# Minibinder design against a Mucilaginibacter lipocalin-like domain-containing protein

Target sequence: MKNPLVYFLLFLLLLVYGCSGNKSNNPNPTALAPVGTFNGHFEVIHHRSVSIDSASANITLEMQAATGYKITGDTATVHEGSYGGFIVYQANNTIYFQDHDTYLAAGAAAKVHLNGLYSYSYDGTTLQIGYHSYLDTLVLKYNLKKVN

Starting binder: DDDERLEQMVEIAKSIKFLKEIYRENNGDDEELDRKLRRFIRILMAKLLELLKDASPDIVEFIHEIIQ

Predicted complex (target, then binder):
Amino acid sequence: MKNPLVYFLLFLLLLVYGCSGNKSNNPNPTALAPVGTFNGHFEVIHHRSVSIDSASANITLEMQAATGYKITGDTATVHEGSYGGFIVYQANNTIYFQDHDTYLAAGAAAKVHLNGLYSYSYDGTTLQIGYHSYLDTLVLKYNLKKVN
Amino acid sequence: DDDERLEQMVEIAKSIKFLKEIYRENNGDDEELDRKLRRFIRILMAKLLELLKDASPDIVEFIHEIIQ
């Protein structure tokens, strides 16, 4: 009962409701909201202290506003068949993906999950999605084309 | 791994901050988006609290500052 988790929860409640909105001002929004089916190249890059390792797969990403997202294609070894919900924030060129499986314990996942916050660019044809981990030891790159 | 756990906590915290900003901006206007945001925040909070169970007070405060 004395742990900081109770106070943390109370703080978060206050923060969610306690601030009047200051809207982001982006005078040059260029990215469209991606919806549809996209196919192309995924790459994961690990920056280790003395080496850089990479792996890749060709994947399909389906994105539908009402039903969520799904990864298919080559999901045998590198990228997981992730699916779930997503939210696009065009003002900052950002997508949040919520994988239905959620986070695995540290060191448990052998394959990449499409989960969390990503930067993106999209011009109606080419969808690029990028991720850099907090310590910059993991880089994810999606280079996809709309197929429908 | 302590570095991997910290990265997960930071990434979840950044996600909560992002969703919280959209929640405030929406201000209940789109009811479906409002429900979706609250659901996602709840899921992320539950996971973050689980990761923070054994975290030091310094880490807890650091993560709290990210969410601000």

All structures and binding outcomes here were predicted by computation; none was measured.

## Trial 1: L6→F, F18→M, E21→Q

Together, L6→F, F18→M and E21→Q in binder helix 1 were predicted to strengthen binding. L6 had only grazed target Y134, whereas the larger phenylalanine settled against that loop tyrosine. M18 kept the contacts with target Y89 and L117 but gave up T94 and Y96. Q21 reached target Y89, which E21 had not reliably done. Fuller coverage of Y134 and Y89 may have helped, though no change could be credited alone. This design became the reference.

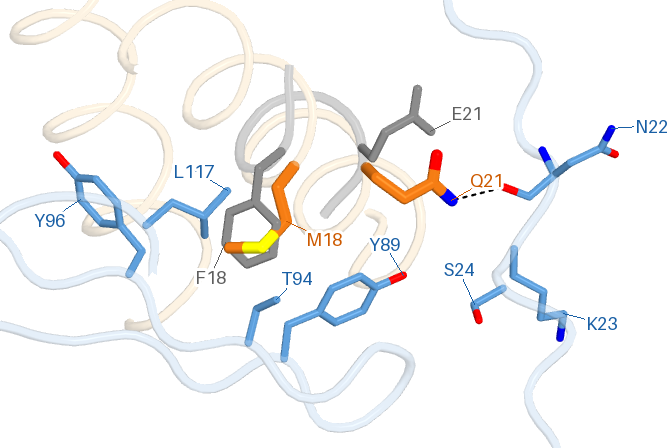
F18→M and E21→Q near target Y89, T94, Y96 and L117, with old side chains in gray, new ones in orange and target residues in blue. The close-ups each come from a single predicted structure, whose polar contacts are dashed; the text goes by what most predictions agree on, which may be fewer bonds.

## Trial 2: I22→L, E25→K

The helix 1 pair I22→L and E25→K was predicted to weaken binding. Both original residues had rested against target Y89, and E25 had also hydrogen-bonded to it. The binder took a different pose, in which neither replacement held a contact. Lysine cannot accept a hydrogen bond from a tyrosine hydroxyl as glutamate can, which was one plausible cause. The reference was kept.

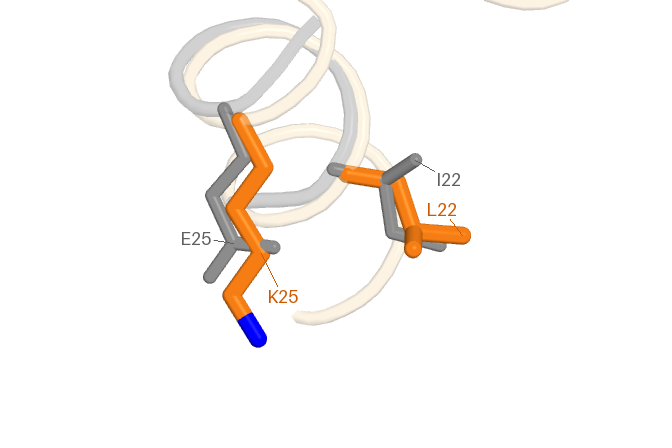
E25→K and I22→L, with the old binder laid onto the new pose and no target residue close enough to draw.

## Trial 3: L37→E

L37→E in helix 2 was predicted to weaken binding sharply. Leucine had lain against I87 on a target strand, and with glutamate the complex could not be modelled reliably. Placing a charge against this hydrophobic side chain was probably costly. The change was dropped.

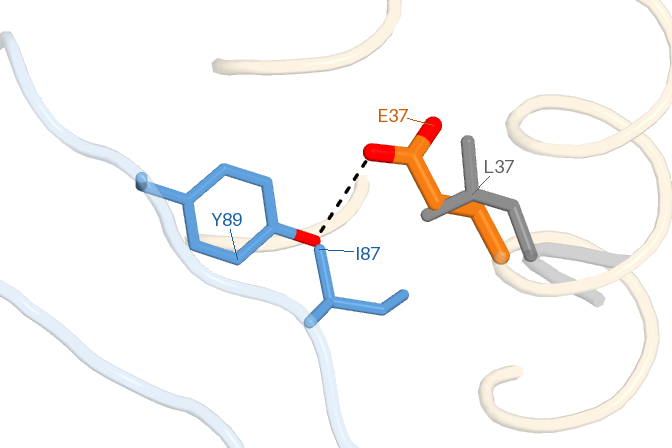
L37→E beside target I87 and Y89.

## Trial 4: E7→S, L19→E, R24→Y

A large loss of binding was predicted for E7→S, L19→E and R24→Y, all in helix 1. E7 had hydrogen-bonded to target S133, T137 and the backbone of L135, a network that serine was probably too short to maintain. L19 had supplied a nonpolar contact with target Y96, while R24 had no regular partner. The variant gave no dependable pose, so the causes could not be separated. None of the changes was kept.

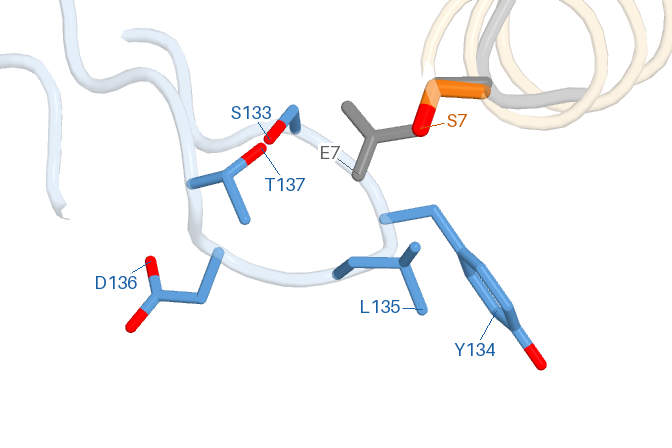
E7→S near target S133 to T137, with the variant laid onto the earlier design's pose.

## Trial 5: E11→D

Shortening E11 in helix 1 with E11→D was predicted to strengthen binding. Both acids touched target Y131, and the pose shifted. Aspartate keeps the charge on a shorter, less flexible side chain and may have let the helix sit more comfortably, but the contacts alone did not explain the gain. This design became the reference.

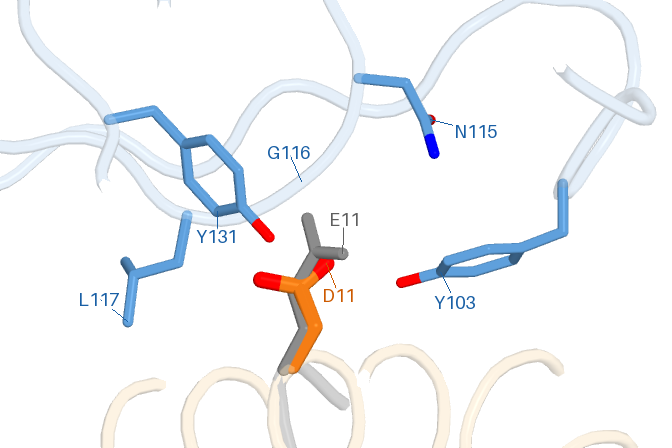
E11→D among target Y103, N115, G116, L117 and Y131.

## Trial 6: R38→I

R38→I in helix 2 left predicted binding essentially unchanged. Neither residue engaged the target consistently, which probably explained why a charge could be exchanged for a hydrophobic group with so little effect. The reference retained R38.

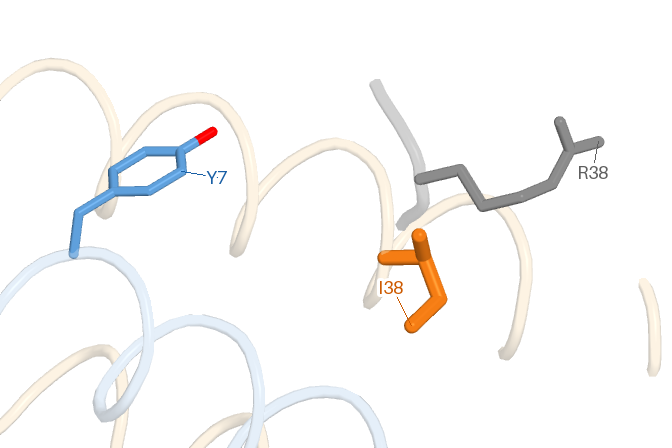
R38→I with target Y7.

## Trial 7: I22→L

On its own, I22→L made no appreciable difference to predicted binding. Leucine preserved the helix 1 contact with target Y89 through a shift in pose. This tolerance pointed to E25→K as the likelier cause of the loss in trial 2, although the reference had since gained D11. I22 stayed in place.

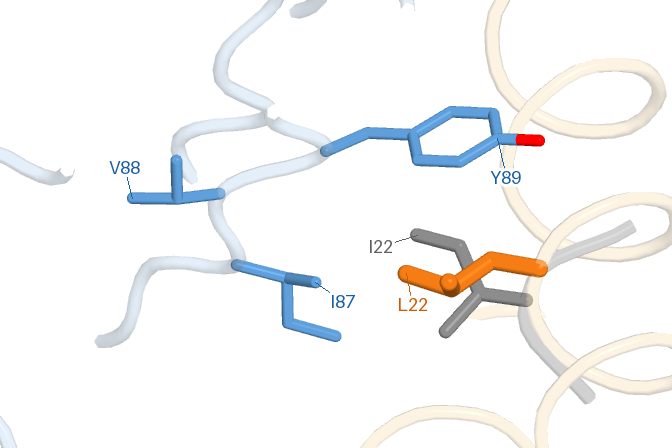
I22→L beside target I87, V88 and Y89.

## Trial 8: F40→Y

Adding a hydroxyl through F40→Y in helix 2 was predicted to weaken binding. F40 had spanned target G85, I87, Y96 and Q98 on the strand surface. The variant adopted another pose, with Y40 against L10 and L14 near the target's N terminus. The original site may have lacked room or a partner for the hydroxyl. The change was not kept.

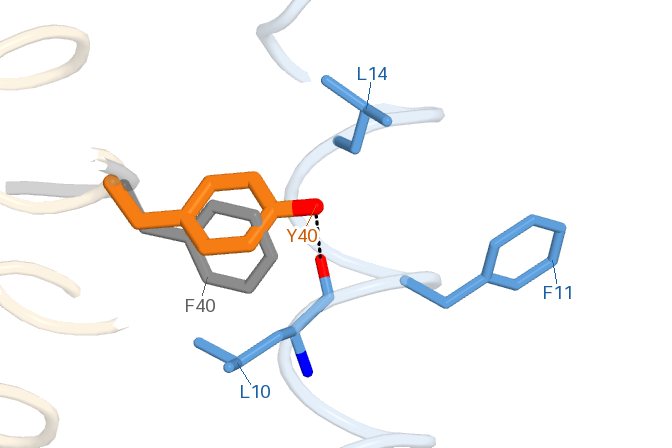
F40→Y with target L10, F11 and L14, the old binder laid onto the new pose.

## Trial 9: K17→R, Q21→K, F40→I

Binding was predicted to weaken with K17→R and Q21→K in helix 1 plus F40→I in helix 2. Position 17 remained out of regular contact, and K21 still touched target Y89. I40 retained target Y96 but lost G85, I87 and Q98. Binder E7 gained a contact with target T137 as the pose shifted. Losing the broad ring at position 40 was the likeliest cause, though it was not tested alone. The reference stood.

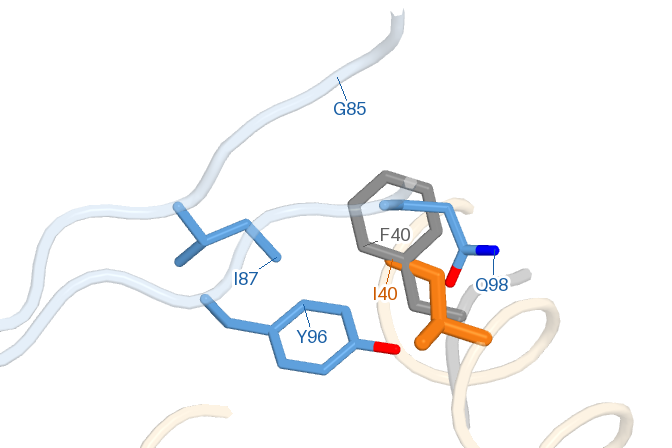
F40→I near target G85, I87, Y96 and Q98.

## Trial 10: E25→S, R42→Q

E25→S in helix 1, combined with R42→Q in helix 2, was predicted to weaken binding. Position 25 lost both its hydrogen bond and its packing with target Y89, and in the shifted pose serine merely brushed target N22, K23 and S24. Position 42 had no lasting contact in either design. Alongside trial 2, this suggested that glutamate's reach and hydrogen bonding mattered. Both changes were discarded.

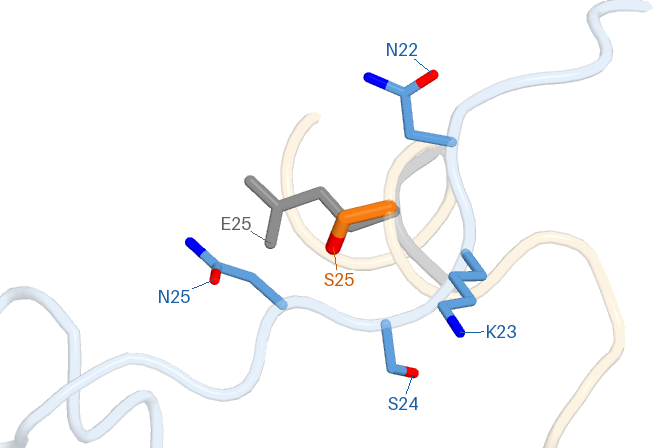
E25→S near target N22, K23, S24 and N25, with the old binder laid onto the new pose.

## Trial 11: F40→I, H64→K

Pairing F40→I in helix 2 with H64→K in helix 3 was predicted to weaken binding greatly. The pose shifted, and I40 touched target Y96 and Q98 but not G85 or I87. Neither residue at position 64 held onto the target. Isoleucine again seemed to cover too little of the strand surface, although the contacts did not show why the loss was large here and more moderate in trial 9. The reference was unchanged.

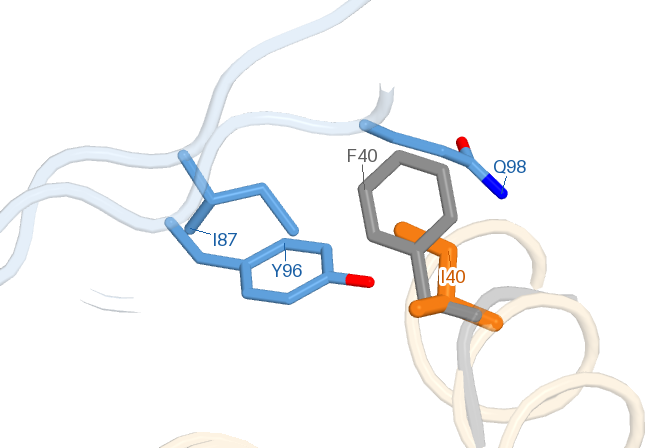
F40→I near target I87, Y96 and Q98, with the old binder laid onto the new pose.

## Trial 12: L44→M

Weaker binding was predicted for L44→M in helix 2. Both side chains lay against target Y96, and the pose shifted. Branched leucine may have fitted the ring better than flexible methionine, but no lost contact accounted for the result. L44 was retained.

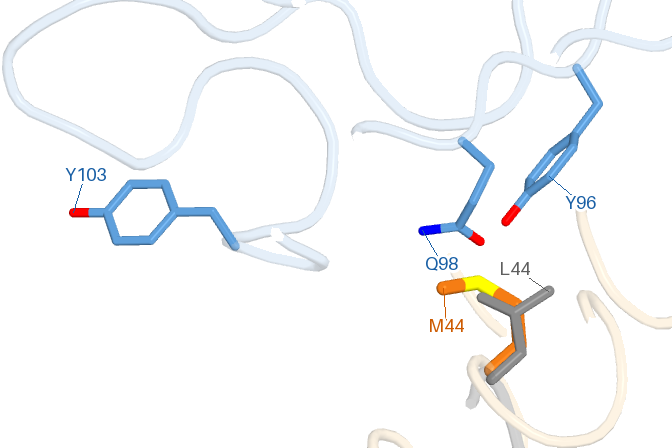
L44→M beside target Y96, Q98 and Y103.

## Trial 13: I22→V, I43→T

I22→V in helix 1 and I43→T in helix 2 were together predicted to strengthen binding. V22 kept target Y89 and added I87, while T43, like isoleucine, only skimmed target Q98. As the pose shifted, binder M18 gained target I95 and binder L19 gained I87, although E7 lost its hydrogen bond to target T137. The smaller valine may have let helix 1 settle closer to the strands, but a contribution from T43 could not be excluded. This design became the reference.

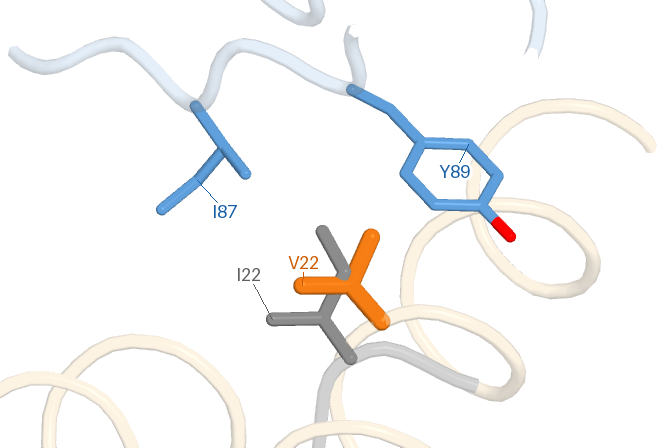
I22→V beside target I87 and Y89.

## Trial 14: R24→T

Predicted binding held steady with R24→T in helix 1. Arginine had made only glancing contact with target loop residues G18, C19 and S20, and threonine did the same with C19 and S20. The position appeared peripheral, and the reference kept R24.

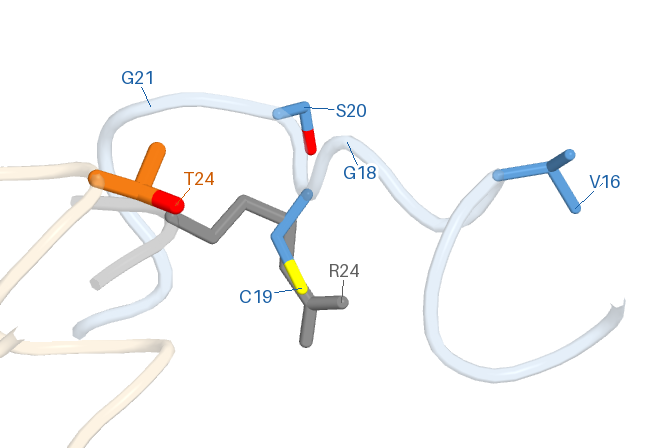
R24→T near target V16, G18, C19, S20 and G21.

## Trial 15: L19→E, L52→M, F62→K

L19→E, L52→M and F62→K, in helices 1, 2 and 3 respectively, were predicted to weaken binding severely. L19 had contacted target I87 and Y96, F62 had met target Y134, and L52 had no consistent partner. No reliable complex emerged. Charges replacing nonpolar contacts were the probable cause. L19→E had also featured in the large loss of trial 4, but again it was not isolated. The changes were dropped.

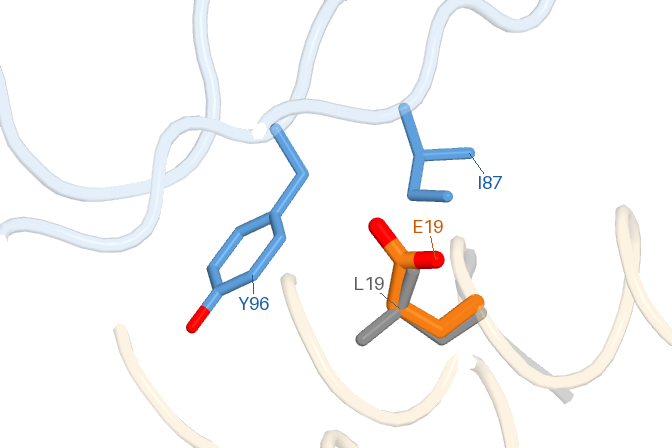
L19→E near target I87 and Y96, with the variant laid onto the earlier design's pose.

## Trial 16: L37→Q, F62→N

A steep drop in binding was predicted for L37→Q in helix 2 with F62→N in helix 3. Polar amides replaced the side chains that had met target I87 and Y134, and the binder could no longer be placed with confidence. Together with trial 3, this suggested that position 37 needed hydrophobicity and not simply a lack of charge, although F62→N could also have caused the loss. The reference remained.

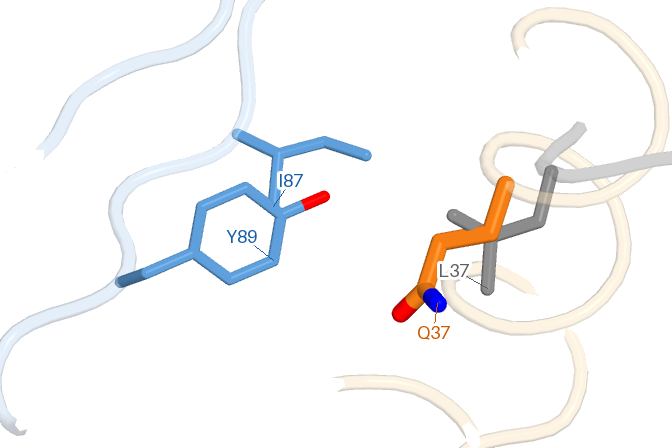
L37→Q beside target I87 and Y89.

## Trial 17: M18→F, H64→K

Restoring the helix 1 phenylalanine with M18→F, alongside H64→K in helix 3, was predicted to weaken binding. F18 kept target Y89, Y96 and L117 and added I87 and T94, but lost I95. Binder L19 also lost target I87.

Other contacts appeared: binder K64 touched target F8 and F11, binder M45 touched target L12, and hydrogen bonds formed from binder Q21 to target Y89 and from the binder's F40 backbone to target Q98. These additions did not translate into stronger predicted binding. The rigid ring may have crowded L19, but H64→K could equally have been responsible. Neither change was kept.

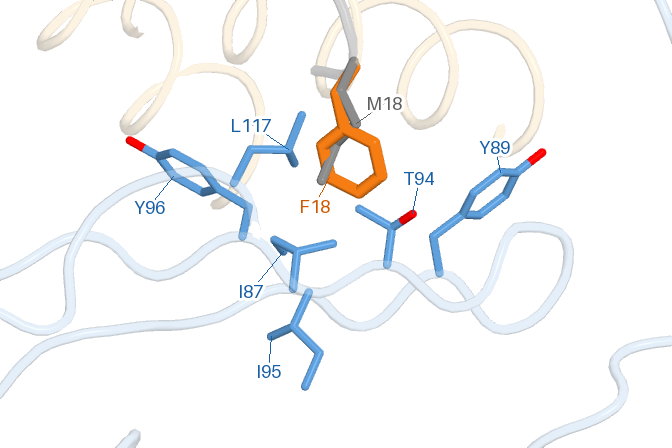
M18→F among target I87, Y89, T94, I95, Y96 and L117.

## The best design

The design from trial 13 was the best overall, carrying L6→F, E11→D, F18→M, E21→Q, I22→V and I43→T. It was predicted to bind far more strongly than the starting binder, with a confidently modelled interface.

Final binder: DDDERFEQMVDIAKSIKMLKQVYRENNGDDEELDRKLRRFIRTLMAKLLELLKDASPDIVEFIHEIIQ

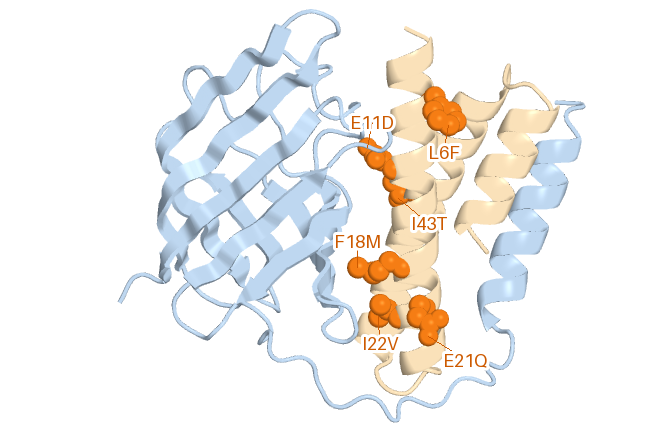
The whole final complex, with the target in pale blue, the binder in pale orange and side chains that differ from the start as orange spheres.

## What the predictions favored

On the target strands around I87, Y89 and Y96, the predictions favored well-fitted nonpolar side chains. These were phenylalanine at binder position 40, leucine at 19, 37 and 44, and, within combined changes, methionine at 18 and valine at 22. Polar residues bordered this patch. Binder E25 hydrogen-bonded to target Y89 with Q21 alongside, and binder K36 hydrogen-bonded to the backbone of target F86.

At the target loop containing Y134, the favored design surrounded that tyrosine with binder F6, V10 and F62. Binder E7 hydrogen-bonded to target S133 and the backbone of Y134 and L135. Aspartate was preferred to glutamate at binder position 11, and in the final model it hydrogen-bonded to target Y131.

The predictions argued against a charge at binder position 37, tyrosine at 40 and methionine at 44. Evidence from combined changes also disfavored charged or polar residues at 19 and 62, glutamine at 37, isoleucine at 40 and the loss of E7 or E25. Positions 24 and 38 tolerated the substitutions tried there alone, but offered no predicted gain.